# A minibinder against a Eubacteriales nucleotidyltransferase domain-containing protein

The starting design, a 64-residue minibinder, laid two helices and their connecting loop against a nucleotidyltransferase domain-containing protein from Eubacteriales. All structures and effects were computed, and nothing was measured in the lab.

Target sequence: MLEDFINTLKELSENDPYIESVIIVGSYARGTNKKSSDLDIVIITSNKKEMITNQNFIQGFGDVSQKRTEYYGACTSVRVWYKNGQEIEFGFVEPSWIEKPLDNGTNKVLSDGYKIVLDKKRHFENLIL

Starting design: MNKFEKKFVEIVNFWTQQLIALLDEYLTGKVGPMTKKDFEKHAKEILEFAKEDLEELEEEIKAS

Modelled complex:
Amino acid sequence: MLEDFINTLKELSENDPYIESVIIVGSYARGTNKKSSDLDIVIITSNKKEMITNQNFIQGFGDVSQKRTEYYGACTSVRVWYKNGQEIEFGFVEPSWIEKPLDNGTNKVLSDGYKIVLDKKRHFENLIL
Amino acid sequence: MNKFEKKFVEIVNFWTQQLIALLDEYLTGKVGPMTKKDFEKHAKEILEFAKEDLEELEEEIKAS
Repeated sequence: MLEDFINTLKELSENDPYIESVIIVGSYARGTNKKSSDLDIVIITSNKKEMITNQNFIQGFGDVSQKRTEYYGACTSVRVWYKNGQEIEFGFVEPSWIEKPLDNGTNKVLSDGYKIVLDKKRHFENLIL
Repeated sequence: MNKFEKKFVEIVNFWTQQLIALLDEYLTGKVGPMTKKDFEKHAKEILEFAKEDLEELEEEIKAS
């Protein structure tokens, strides 16, 4: 269930000292998602290498069937297919991604809609797009 | 292969696959357009991460 996923996401991210913020983007952030829609997550982390090389984080959500690294703008994404049929895109970015003034790519991602799951560093507080 | 040789192959294969994925996405734009600036940043990052892993492996070999 989405609620269980978000609770797990928040818990794992709170326990990771390098994760600074977590947001939902894409169709789930806009409320336009369908059954077939993947869940798009952006994670702002100061330890991007660990997140893309170590499977511990993504395995916290279930048994992984397949994963694939994708590159989109400044984001390194790990797309994960779980054995229960869920498809999740974990987009990892460095804190410079949210540095003001925002890069045009960042601005577009956020302007298309986002929801805050966790914001330990207040990156999104009073953000002006 | 011994454990160090296996680890070397794993490191090289992993980071090579990342470079291939990056180049493919930059050249095709299939996920979305990527600027030259973003491509160069990703490429430098991948190369530095590979270097870090290989340097760490070298230290493990010296400690064995």

The binder's Phe14, Trp15 and Phe49 covered a target helix bearing Lys49, Ile52 and Thr53, while its Glu45, Glu52 and Asp53 formed salt bridges with target Lys48 or Lys49. Binder residues including Gln18, Leu22 and His42 surrounded Tyr71 on a target strand. Each mutant was compared with its parent, the best design up to that point.

## The target helix and the Ala74 loop

Changing phenylalanine 14 and glutamate 52 to tyrosine gave a mutant predicted to bind far worse. In the parent, Phe14 touched target Thr53 and Glu52 paired with target Lys49. The mutant could not be placed reliably, so the added hydroxyl at 14 and the lost charge at 52 were only possible causes.

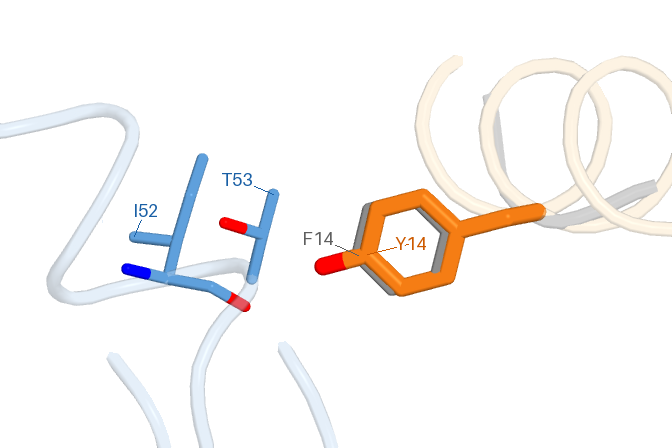
Phenylalanine 14 to tyrosine, overlaid on the parent's pose near target Ile52 and Thr53, with the old side chain gray, the new one orange and target residues blue. The close-ups each come from a single predicted structure, whose polar contacts are dashed; the description keeps to bonds found in a majority of the models.

Tryptophan 15 to tyrosine with histidine 42 to phenylalanine was also predicted to bind far worse. Trp15 had covered the target helix, and His42 had hydrogen-bonded to the backbone of target Gly73, which a phenylalanine ring cannot do. No dependable pose emerged.

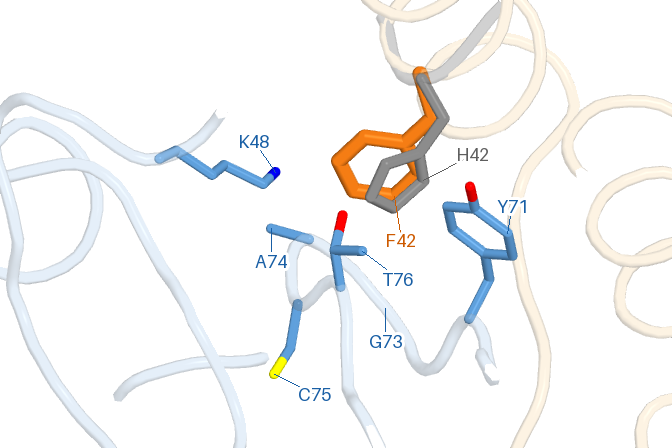
Histidine 42 to phenylalanine, overlaid on the parent's pose among target Tyr71, Gly73, Ala74 and Cys75.

With lysine 41 changed to phenylalanine and phenylalanine 49 to tryptophan, the design was predicted to bind better. Position 41 traded polar bonds with target Glu94 and Ser96 for contact with Ala74. The larger Trp49 reached target Lys48 as well as Lys49 and Ile52. Added nonpolar contact may have outweighed losses nearby, though neither mutation was tested alone. This mutant became the parent.

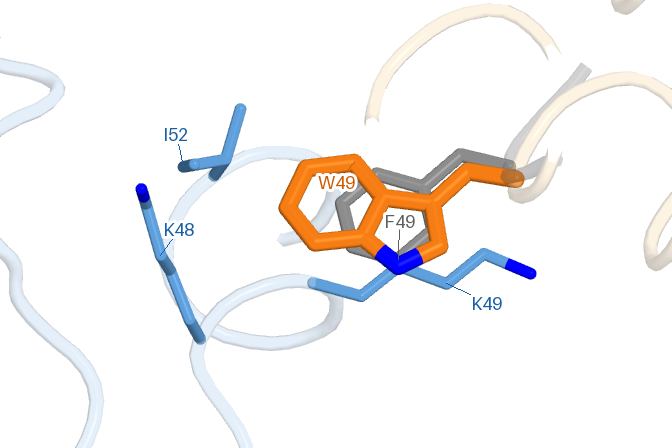
Phenylalanine 49 to tryptophan beside target Lys48, Lys49 and Ile52.

## Around target Tyr71, Gly73 and Lys49

The mutant carrying glutamine 18 to asparagine and aspartate 53 to glutamate was predicted to bind worse. Asn18 kept the hydrogen bond to target Tyr71 and Glu53 the salt bridge to target Lys49, but binder Trp49 lost touch with target Ile52. The altered side-chain lengths may have shifted the fit.

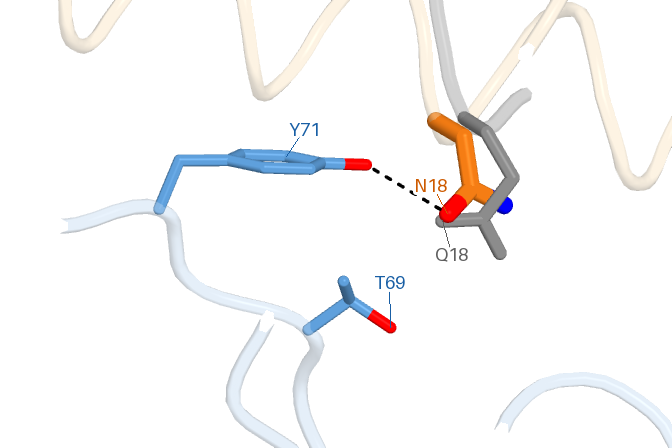
Glutamine 18 to asparagine near target Thr69 and Tyr71.

When aspartate 38 to tryptophan accompanied aspartate 53 to glutamate, the design was predicted to bind far worse. Asp38 had rested against target Gly73, whereas Trp38 only grazed Tyr71, and position 53 lost its salt bridge to target Lys49. Since Glu53 had held that bridge in the previous mutant, the bulky tryptophan plausibly displaced the binder.

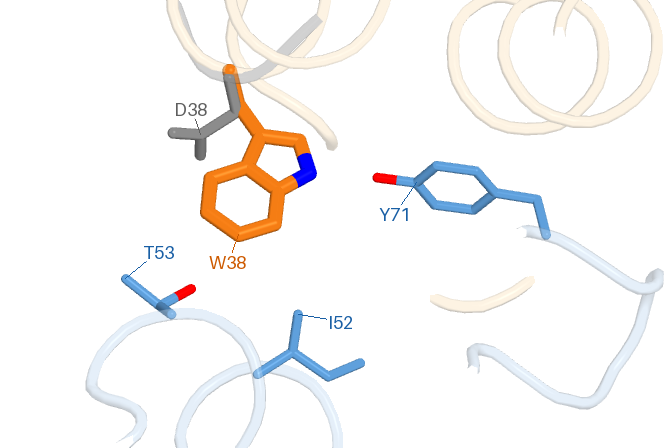
Aspartate 38 to tryptophan, with the parent overlaid on the mutant's pose and target Ile52, Thr53 and Tyr71 drawn.

Aspartate 38 to leucine plus isoleucine 46 to valine left predicted binding about the same. Leu38 still met target Gly73, while the shorter Val46 scarcely reached target Tyr71. Neither the charge at 38 nor close contact at 46 appeared essential. The parent was kept.

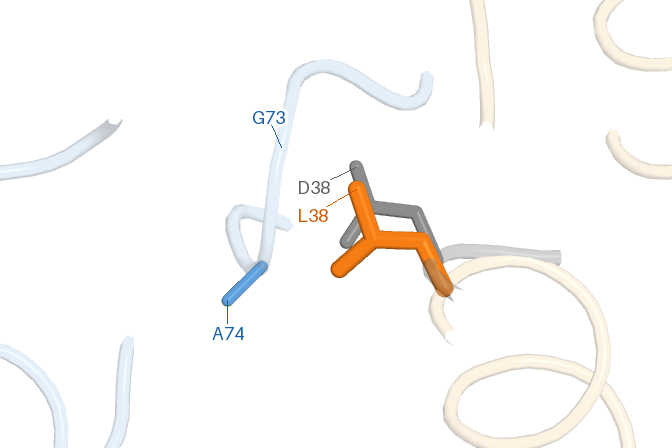
Aspartate 38 to leucine beside target Gly73 and Ala74.

A mutant combining leucine 22 to phenylalanine with glutamate 25 to leucine was predicted to bind far worse. In the parent, Leu22 lay against target Tyr71, and Glu25 touched target Glu70 and hydrogen-bonded to the Tyr71 backbone. Crowding at 22 or loss of that bond could explain why the mutant had no reliable placement.

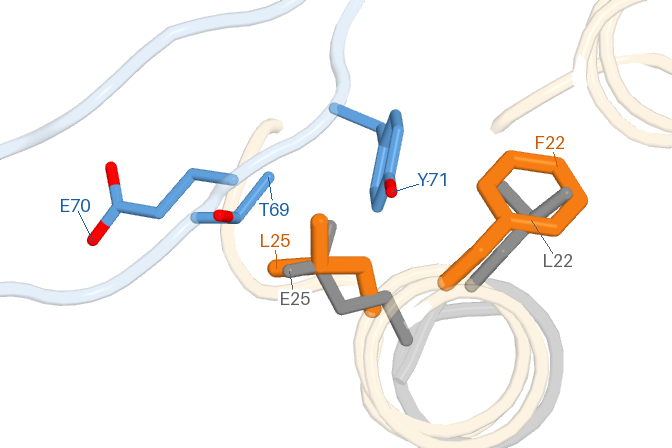
Leucine 22 to phenylalanine and glutamate 25 to leucine, overlaid on the parent's pose along target Thr69, Glu70 and Tyr71.

After leucine 22 went to isoleucine and tryptophan 49 to tyrosine, predicted binding was again far worse. Ile22 preserved the contact with target Tyr71, but Tyr49 touched only target Lys49, giving up Lys48 and Ile52. That pointed to the smaller ring, although isoleucine's branching may also have hurt.

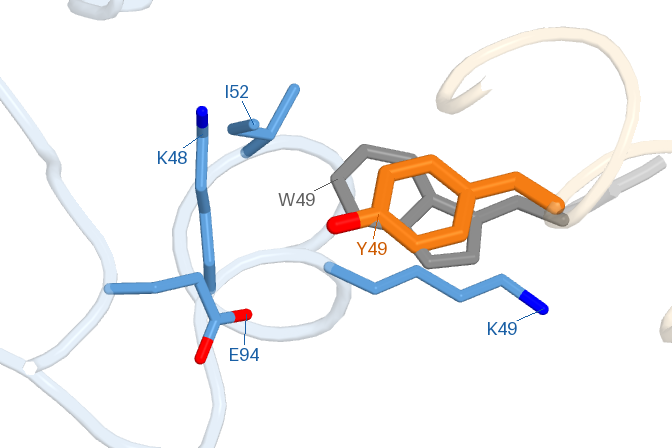
Tryptophan 49 to tyrosine near target Lys48, Lys49, Ile52 and Glu94.

Glutamine 18 to leucine with aspartate 38 to glutamate was predicted to bind about as well as the parent, and was not carried forward. Leu18 has no polar side chain but still hydrogen-bonded to target Tyr71 through its backbone, and Glu38 stayed against target Gly73. Both positions seemed fairly tolerant.

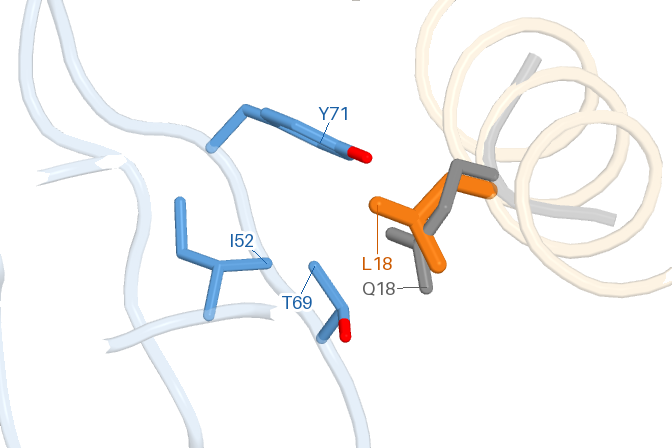
Glutamine 18 to leucine among target Ile52, Thr69 and Tyr71.

## The binder's rings and their neighbours

Mutating phenylalanine 14 to histidine and tryptophan 49 to valine produced a design predicted to bind far worse. The old rings had covered target Thr53 and the patch of Lys48, Lys49 and Ile52, respectively. A more polar ring and a much smaller side chain probably offered too little nonpolar surface, but there was no trustworthy pose to check.

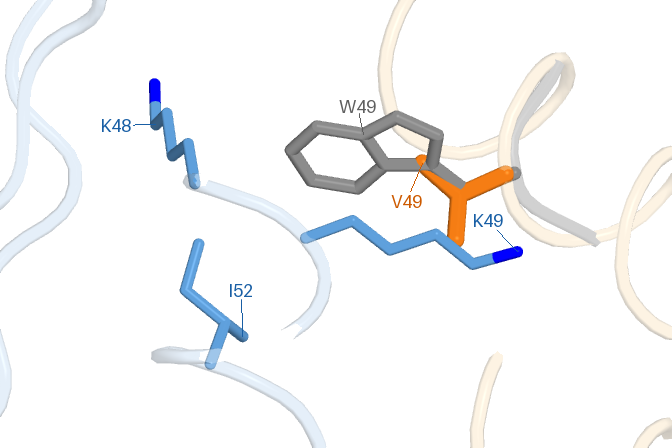
Tryptophan 49 to valine, overlaid on the parent's pose at target Lys48, Lys49 and Ile52.

Phenylalanine 41 to leucine with histidine 42 to aspartate was likewise predicted to bind far worse, with no credible placement. Phe41 had touched target Ala74, and His42 had nestled among target Tyr71, Ala74 and Cys75. Aspartate would put a negative charge into that largely nonpolar site without filling it, a likely cost.

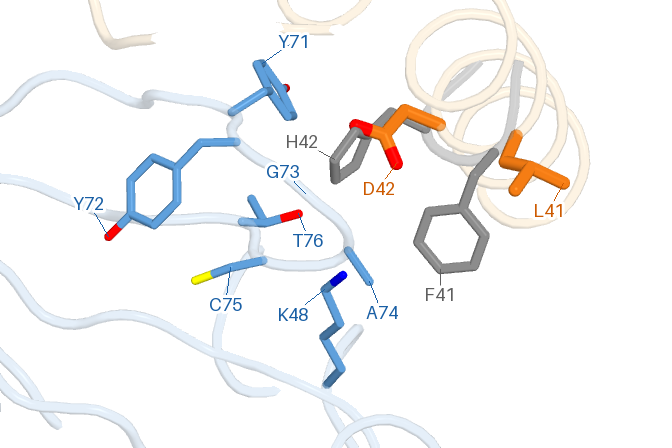
Phenylalanine 41 to leucine and histidine 42 to aspartate, overlaid on the parent's pose along target Tyr71 to Thr76.

Pairing glutamine 18 to methionine with phenylalanine 41 to leucine made little difference to predicted binding, and the parent stayed. Met18 touched target Thr69 in place of the hydrogen bond to Tyr71, while Leu41 kept the contact with target Ala74. Tolerance of Leu41 here suggested that Asp42 had caused the previous drop.

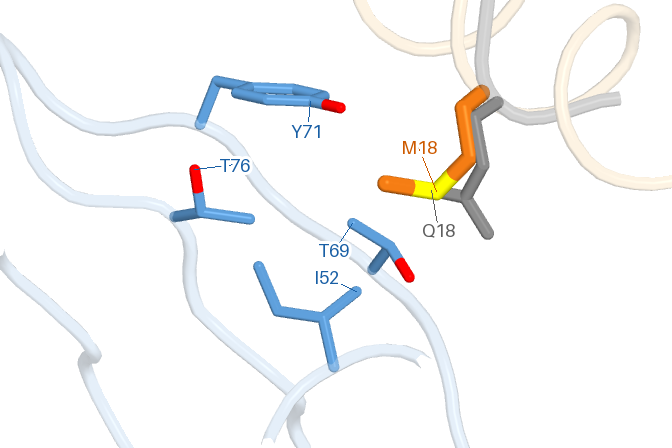
Glutamine 18 to methionine near target Ile52, Thr69, Tyr71 and Thr76.

With phenylalanine 14 changed to histidine and aspartate 38 to serine, the mutant was predicted to bind worse. His14 still met target Thr53, and Ser38 added a hydrogen bond to the backbone of target Gly73. However, binder Trp15 and Trp49 lost contact with target Thr53 and Ile52, respectively, suggesting a looser fit along the helix.

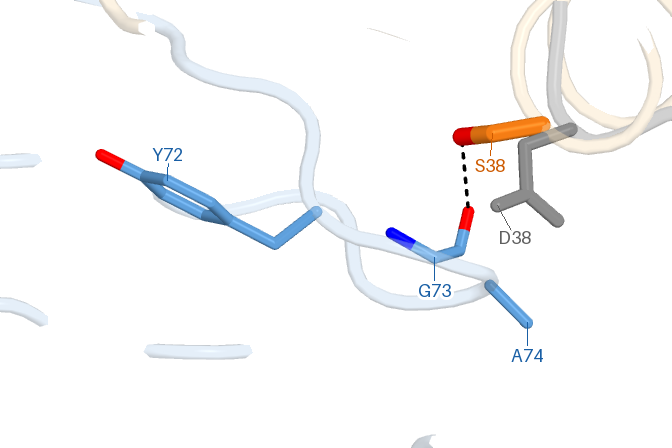
Aspartate 38 to serine beside target Tyr72, Gly73 and Ala74.

## The binder's loop and the interface edges

Methionine 34 to threonine together with tryptophan 49 to glutamate was predicted to bind far worse. Met34 had touched target Tyr71, and Trp49 had spanned target Lys48, Lys49 and Ile52. Glutamate can pair with lysine, but perhaps could not replace the ring's broad surface. The mutant's pose was too uncertain to tell.

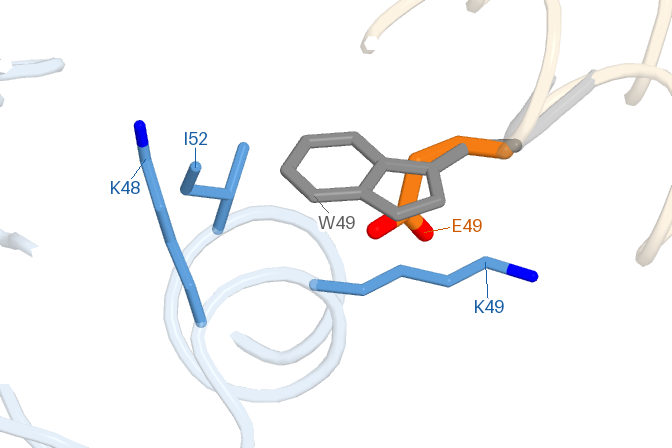
Tryptophan 49 to glutamate, overlaid on the parent's pose at target Lys48, Lys49 and Ile52.

Changing valine 31 to methionine and aspartate 53 to threonine made predicted binding far worse and left the pose unresolved. Val31 had leaned on target Glu70, and Asp53 had paired with target Lys49. Either the longer loop side chain or the missing negative charge could have been responsible.

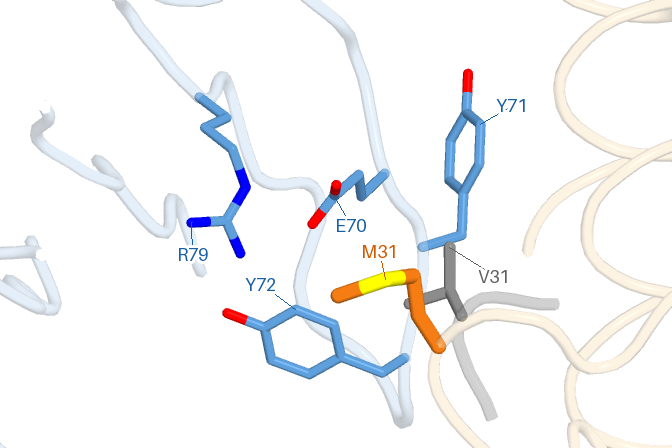
Valine 31 to methionine, overlaid on the parent's pose near target Glu70, Tyr71, Tyr72 and Arg79.

The mutant with glutamate 25 to glutamine and glutamate 48 to arginine was predicted to bind better. Glu25 had hydrogen-bonded to the target backbone at Tyr71, whereas Gln25 did so at both Thr69 and Tyr71. An amide can donate as well as accept hydrogen bonds, and its neutrality may have eased repulsion from target Glu70. Binder position 48 made no lasting target contact before or after, though its charge reversal may have contributed. Both mutations passed into the new parent.

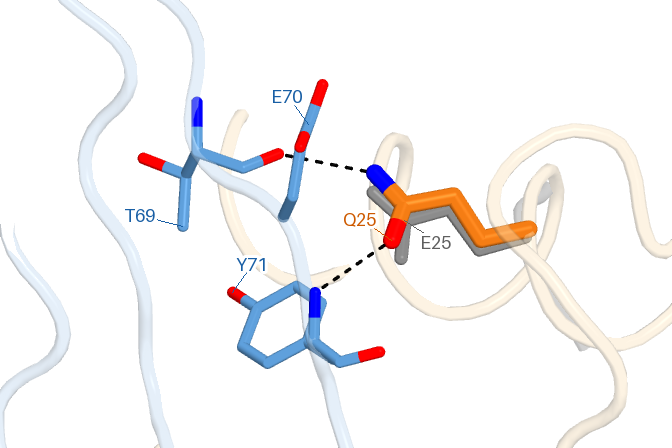
Glutamate 25 to glutamine along target Thr69, Glu70 and Tyr71.

Leucine 22 to valine with aspartate 53 to leucine was predicted to bind far worse than that parent. The mutations shortened a side chain that had touched target Tyr71 and removed a salt-bridge partner of target Lys49. Either might have mattered, and no reliable pose was found.

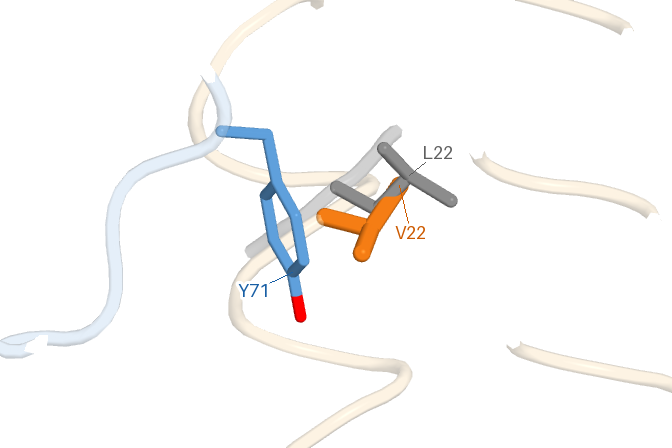
Leucine 22 to valine, overlaid on the parent's pose beside target Tyr71.

## The whole interface

The best design carried lysine 41 to phenylalanine, phenylalanine 49 to tryptophan, glutamate 25 to glutamine and glutamate 48 to arginine. It was predicted to bind far better than the starting design, with a confidently modelled interface.

Final design: MNKFEKKFVEIVNFWTQQLIALLDQYLTGKVGPMTKKDFEFHAKEILRWAKEDLEELEEEIKAS

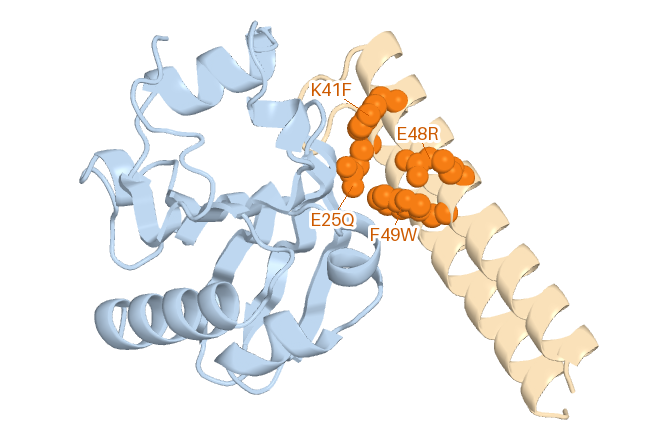
The final complex, with the target pale blue, the binder pale orange and side chains that differ from the start as orange spheres.

Against the target helix, the predictions favored large binder rings, namely Phe14, Trp15 and especially Trp49, bordered by acids at 45, 52 and 53 to meet the target's lysines. Along the target strand and loop, they favored binder Leu22 against Tyr71, Gln25 bonding to the backbone, and His42 combining ring contact with a hydrogen bond to Gly73. Phenylalanine or leucine suited binder position 41, opposite target Ala74. Binder position 18 also accepted leucine or methionine, and 38 accepted leucine or glutamate.

Because mutations came in pairs, what to avoid remained an inference. The predictions disfavored binders with a smaller residue at 15 or 49, a more polar ring at 14, tryptophan at 38, a replacement for Leu22 or His42, or a missing acid at 52 or 53.